Nanobody edits against a Thermus thermophilus putative nucleotidyltransferase

The starting design was a 117-residue nanobody (VHH), modelled against a partly helical surface of a putative nucleotidyltransferase from Thermus thermophilus. All structures, and all gains or losses in binding, came from computation rather than experiment.

Target sequence: MATSLDRDKEAVLRALRPYLEGTGTRLFLFGSFARGEGRQASDLDLALLSPVPLKDLMPLLREALEEAPVVRRVDLVDLAEAEPAFRERVLSEGVLWAEF

Starting nanobody: QVQLAESGGGLVQPGGSLRLSCSASGGIDSFDMMGWYRQAPGKQRELVASILIRGSGGTNYADSVKGRFTISRDNVEKRVYLEMNNLKPEDTAVYYCNAIRGTEAYWGQGTQVTVSS

The predicted pose of the binder on its target:
Amino acid sequence: MATSLDRDKEAVLRALRPYLEGTGTRLFLFGSFARGEGRQASDLDLALLSPVPLKDLMPLLREALEEAPVVRRVDLVDLAEAEPAFRERVLSEGVLWAEF
Amino acid sequence: QVQLAESGGGLVQPGGSLRLSCSASGGIDSFDMMGWYRQAPGKQRELVASILIRGSGGTNYADSVKGRFTISRDNVEKRVYLEMNNLKPEDTAVYYCNAIRGTEAYWGQGTQVTVSS
Repeated sequence: MATSLDRDKEAVLRALRPYLEGTGTRLFLFGSFARGEGRQASDLDLALLSPVPLKDLMPLLREALEEAPVVRRVDLVDLAEAEPAFRERVLSEGVLWAEF
Repeated sequence: QVQLAESGGGLVQPGGSLRLSCSASGGIDSFDMMGWYRQAPGKQRELVASILIRGSGGTNYADSVKGRFTISRDNVEKRVYLEMNNLKPEDTAVYYCNAIRGTEAYWGQGTQVTVSS
């Protein structure tokens, strides 16, 4: 479990960094893996919080993740566009994976 | 093999203007995104501006350059430009053109911009 998740993390970071480097964007893991409840078949739930607008970039980021060597289905959420309560929950309970 | 070439750097007085240009061997249409980064001595490379090549053509800017710099694309000449106005000493850096295709990033060799009285 941990080794597979670590490999997925590395693949995600490699896919996103070219687009996000230098922007100050933070990437969080949330959902079942962040709560310690993740299973082999669980989706990988990821969220971005960025000081710059990501709206136009999000389709390219999702496409890059689809092409990345990640075995799990990846969901990617832009916290700037999320409901405030959800954003607060991710910021308080999520696991920070990277700051770009 | 992709090669990016920057031009337009130089020495300018505060308040002055410069226009940087970036071209790619084989043109720019195959990229997803292009942009400009800069690196001052002793600092990390930072994003200055970016433009989507594929999709909407949306642009982003670092806060420090908003309202002064403009990134644009010329579809006839197949180039990306950075118009830099009201230049300040803190804009002094090597400016690098950057292009993204999929998960691959390509970098130019850089052009020096120096803002000094």

Numbering runs sequentially along each chain, not by an antibody scheme. The nanobody's CDR1 and CDR3 gathered around target Y19, CDR2 reached target D56 and E63, and framework residues Y37 and L47 met the target loop at E21 and G22. Each mutant carried one nanobody edit and was compared with the template, the best design up to that point.

T103I changed a CDR3 threonine that rested on target A15. The predicted verdict was unchanged binding. The isoleucine touched target A64 as well as A15, but the added nonpolar contact brought no evident benefit, and threonine stayed.

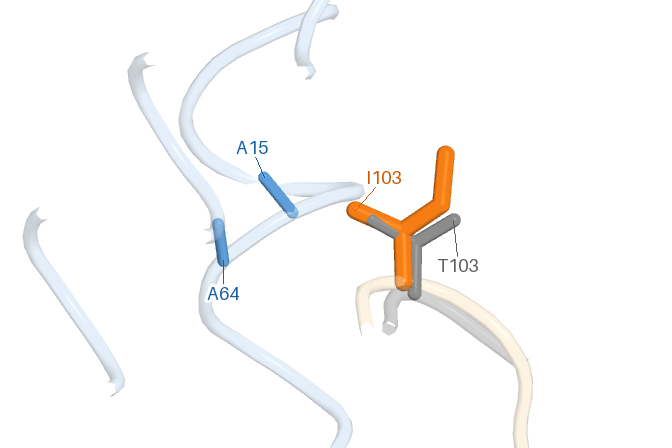
T103I beside target A15 and A64, with the old side chain in gray, the new one in orange and target residues in blue. In every panel, a dashed line is a polar contact in that particular model; the discussion ignores those that don't recur across predictions.

I100L replaced the CDR3 isoleucine lying against target P18 and Y19. The mutant was predicted to grip less firmly than the template. It could not be placed reliably on the target. Leucine is the same size but branches farther from the backbone, so shape probably mattered here.

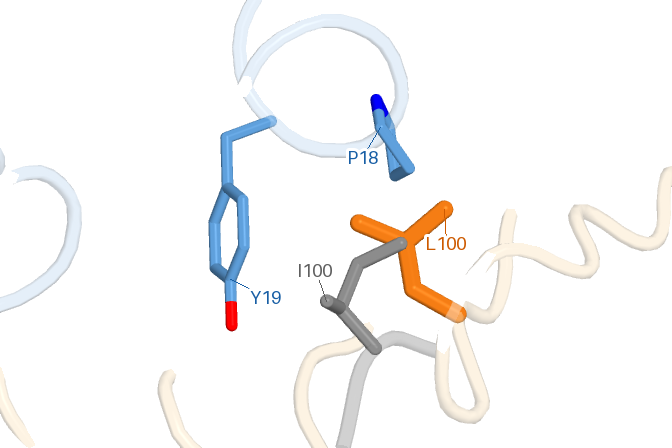
I100L with target P18 and Y19.

R54Q removed a CDR2 arginine that formed a salt bridge with target E63. This pushed predicted binding downward. No dependable model of the complex emerged. Glutamine is shorter and uncharged, so losing the pairing with the glutamate was the likely cause.

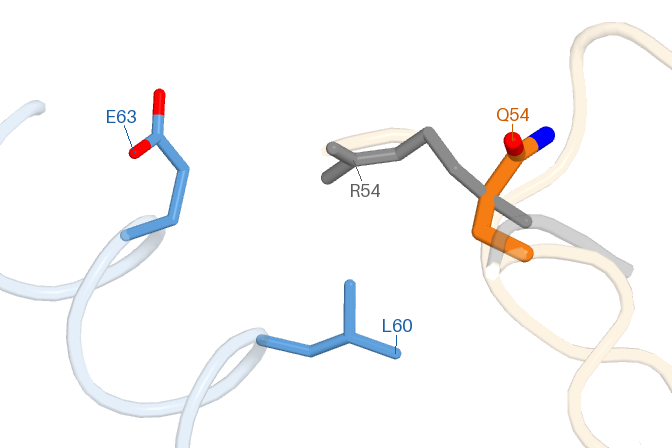
R54Q with target L60 and E63.

L52Y put an aromatic ring in place of the CDR2 leucine that leaned on target D56. The computed result was a regression from the template. The mutant's position was uncertain, perhaps because tyrosine was too bulky for the space beside that helix.

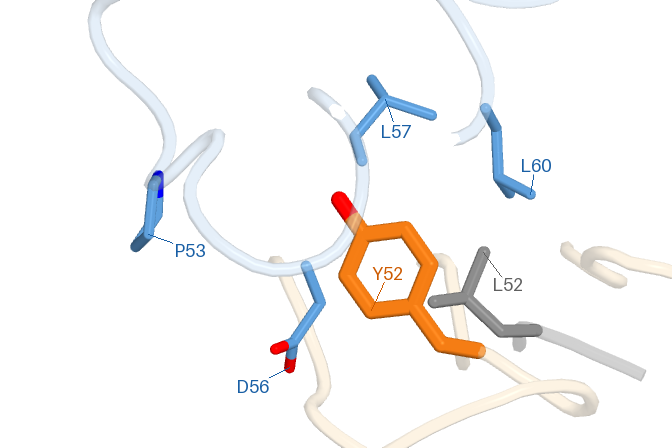
L52Y with target P53, D56, L57 and L60.

R54S swapped the arginine paired with target E63 for a small polar residue. This nanobody was expected to bind less avidly than the template. Its placement was unresolved. Like glutamine, serine offers no positive charge to the glutamate, which probably explained the loss.

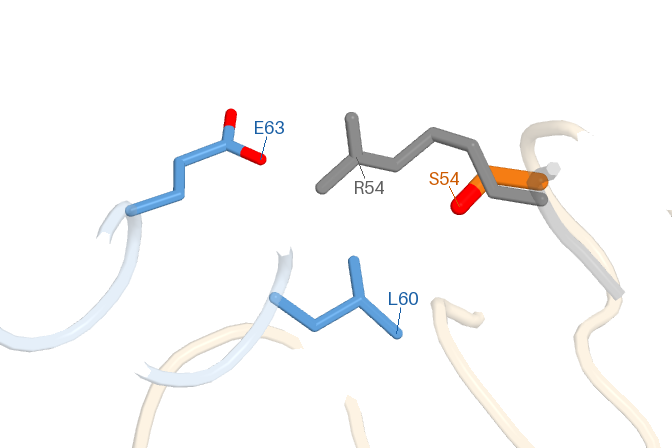
R54S with target L60 and E63.

L52G took away the side chain resting on target D56. The verdict from modelling was reduced binding. No trustworthy arrangement was found. Glycine may have left a gap at the interface or made CDR2 too flexible.

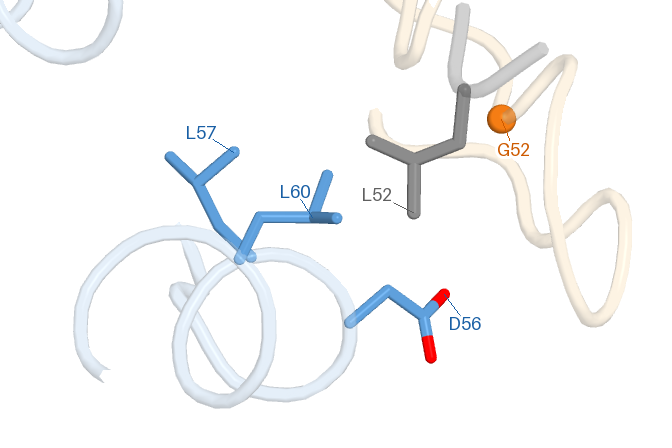
L52G with target D56, L57 and L60.

D32N neutralized a CDR1 aspartate that hydrogen-bonded to target Y19 and touched target L60. It yielded a nanobody predicted to grip far more firmly, which became the template. The asparagine kept both interactions and also nestled against Y19, while nanobody R54 gained contact with target L60. An amide probably suited this spot because it could hydrogen-bond without bringing a negative charge next to the leucine and nearby target E63.

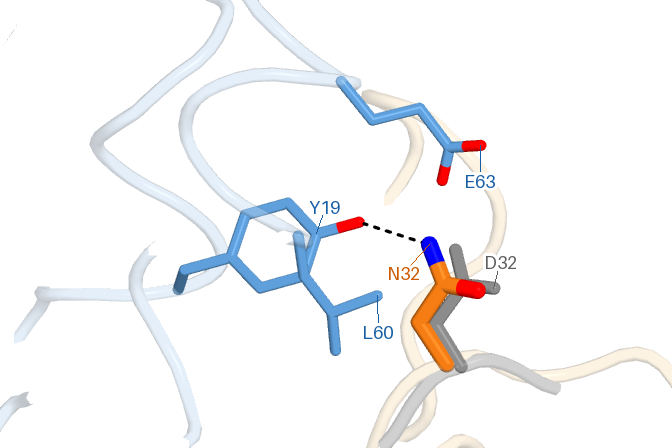
D32N with target Y19, L60 and E63.

N32V exchanged that asparagine, with its hydrogen bond to target Y19 and its packing against Y19 and L60, for a nonpolar residue. Predicted binding fell sharply. The model gave no reliable position for the mutant. Valine's side chain cannot hydrogen-bond, which suggested that the site needed a polar group and that removing charge was not enough.

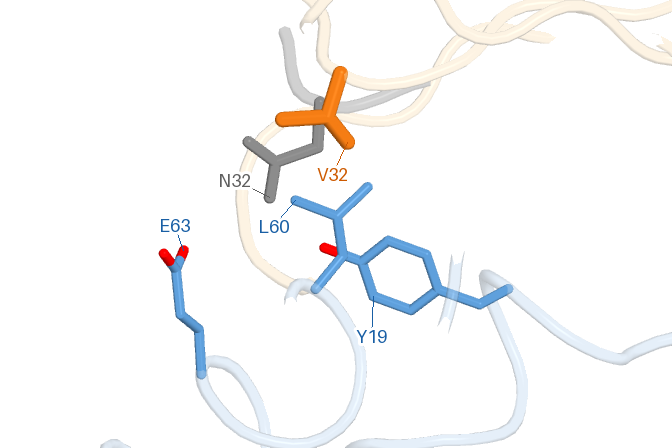
N32V with target Y19, L60 and E63.

T103E added a charge to the CDR3 threonine, which in this template touched target A15 and A64. The calculation marked it as a step back. The glutamate formed a salt bridge with target R14 and kept A15, but lost A64. An exposed ion pair may not have repaid the cost of placing a charge beside a nonpolar patch.

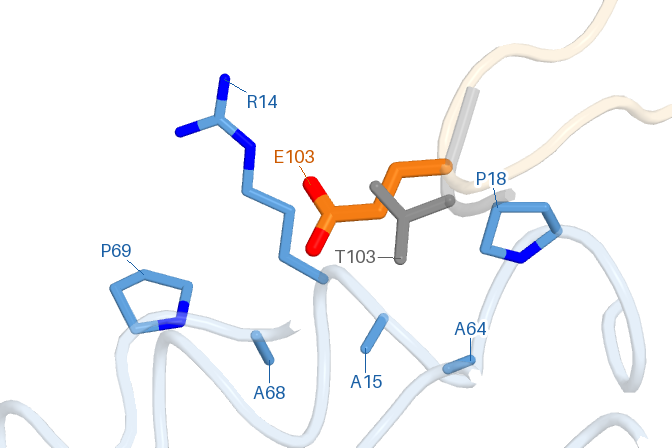
T103E with target R14, A15, P18, A64, A68 and P69.

L52V shortened the leucine lying against target D56. The mutant was expected to bind about as avidly as the template, and leucine was retained. Valine only grazed target D56, L57 and L60. Nanobody M33 gained contact with target L57 while nanobody R54 lost its contact with target L60, and these shifts may have offset each other.

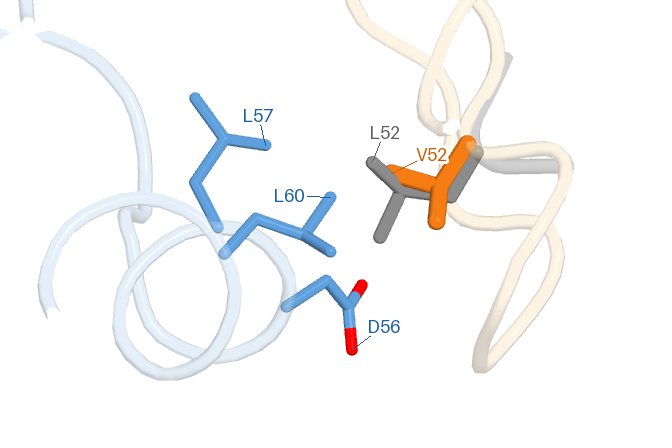
L52V with target D56, L57 and L60.

A105I enlarged a CDR3 alanine that just brushed target P18. The predicted verdict was greatly reduced binding. The isoleucine did pack against P18, so the contacts did not explain the drop. The extra bulk may have disturbed the loop.

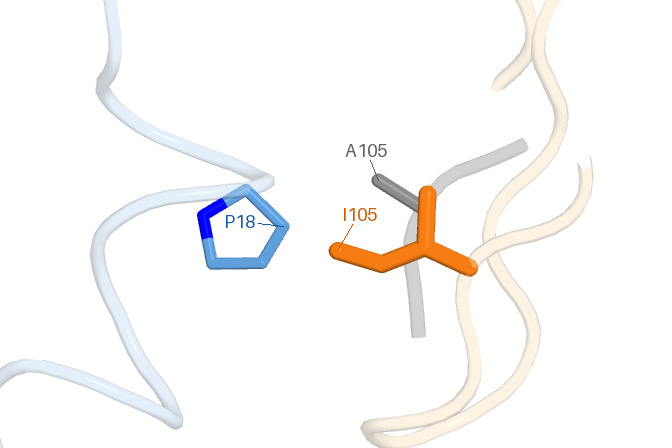
A105I with target P18.

L52D placed a carboxylate where leucine met target D56. It gave a nanobody predicted to hold on far less firmly. The complex could not be modelled with confidence. Repulsion between the aspartates was a plausible cause, along with the loss of nonpolar surface.

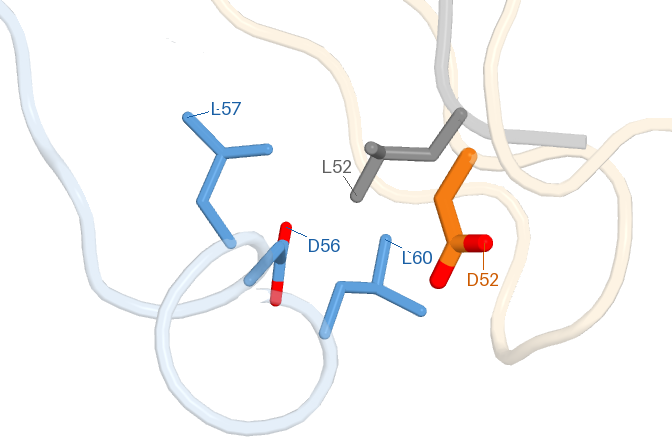
L52D with target D56, L57 and L60.

R54S was tried on the N32 template, where the arginine both bridged to target E63 and lay against target L60. It moved predicted binding downward. The serine made only glancing contact with L60 and none with E63. Arginine seemed to contribute through both its charged tip and its long stem.

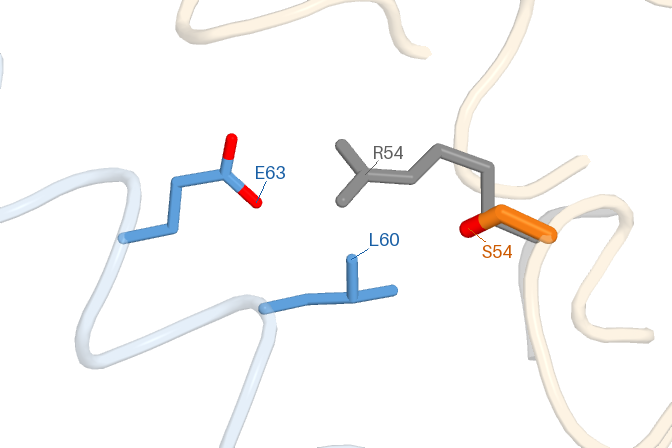
R54S with target L60 and E63.

I100V trimmed a methyl group from the isoleucine on target P18 and Y19. The computed result was an improvement, and the edit was carried forward. Valine touched the same residues, so the contacts alone did not account for the gain. Set beside I100L, it suggested that the site preferred a compact side chain branched close to the backbone.

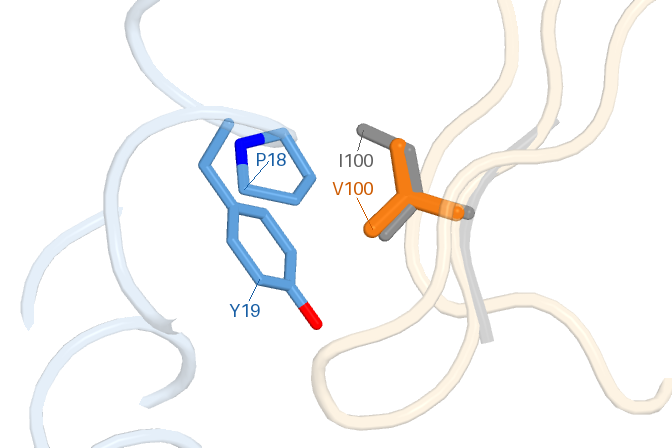
I100V with target P18 and Y19.

L52I rearranged the branching of the leucine next to target D56. The nanobody was expected to bind about as well as the template, so leucine stayed. Isoleucine also rested on D56, consistent with a site that accepted medium-sized aliphatic residues without distinguishing much among them.

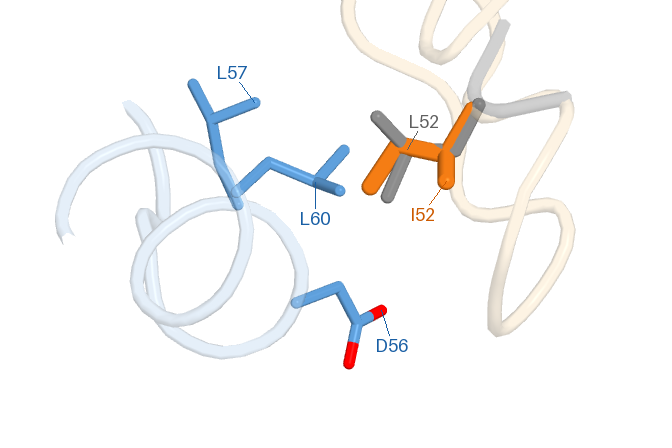
L52I with target D56, L57 and L60.

T103I was tested on the template carrying N32 and V100, where threonine contacted target A15 and A64. The modelled verdict was essentially unchanged binding, and the edit was not kept. Isoleucine touched the same alanines, suggesting that either uncharged, branched side chain covered this patch adequately.

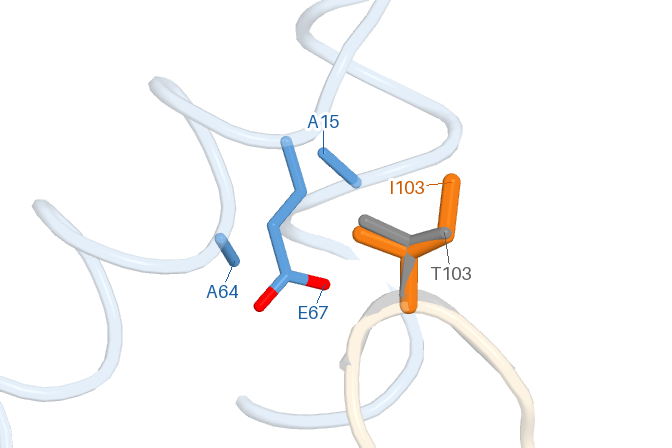
T103I with target A15, A64 and E67.

G58T added a side chain to a CDR2 glycine that scarcely reached target D56. It yielded a nanobody predicted to grip more firmly, which became the template. The threonine hydrogen-bonded to D56 and packed against it. Its hydroxyl probably helped by giving the carboxylate a partner that glycine could not supply.

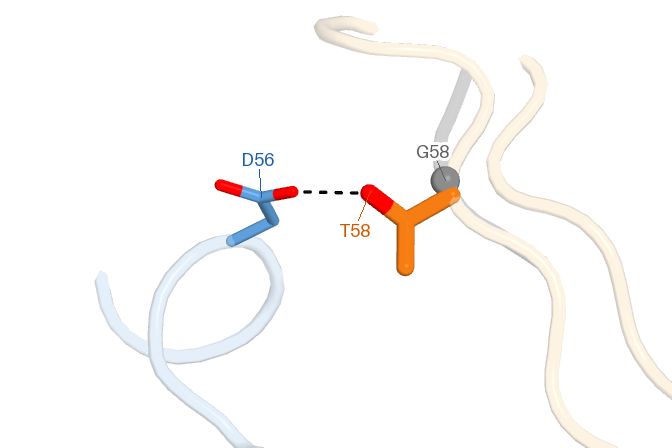
G58T with target D56.

The best design overall combined D32N, I100V and G58T, and was predicted to bind far better than the start, with a confidently modelled interface.

Final nanobody: QVQLAESGGGLVQPGGSLRLSCSASGGIDSFNMMGWYRQAPGKQRELVASILIRGSGTTNYADSVKGRFTISRDNVEKRVYLEMNNLKPEDTAVYYCNAVRGTEAYWGQGTQVTVSS

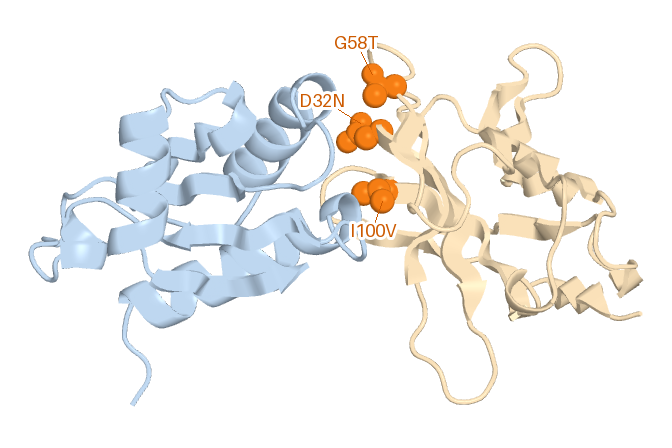
The final complex, with the target in pale blue, the nanobody in pale orange and the side chains that differ from the start as orange spheres.

Around target P18 and Y19, the predictions favored a neutral hydrogen-bonding asparagine at nanobody position 32, a compact valine at 100 and a small alanine at 105. Nanobody M33 and the backbone of G102 also engaged Y19, while Y37, L47 and N60 met target E21, G22 and V52, respectively, though none of these positions was varied.

Along the target surface from D56 to E63, the predictions favored arginine at nanobody position 54 to pair with E63, and leucine, isoleucine or valine at 52. Threonine was preferred to glycine at 58, where it joined nanobody S56 in hydrogen-bonding to target D56. Against target A15 and A64, threonine and isoleucine served about equally at 103.

The modelled results argued against negative charge at nanobody positions 32, 52 and 103, valine at 32, tyrosine or glycine at 52, leucine at 100, a bulky isoleucine at 105, and giving up the arginine at 54.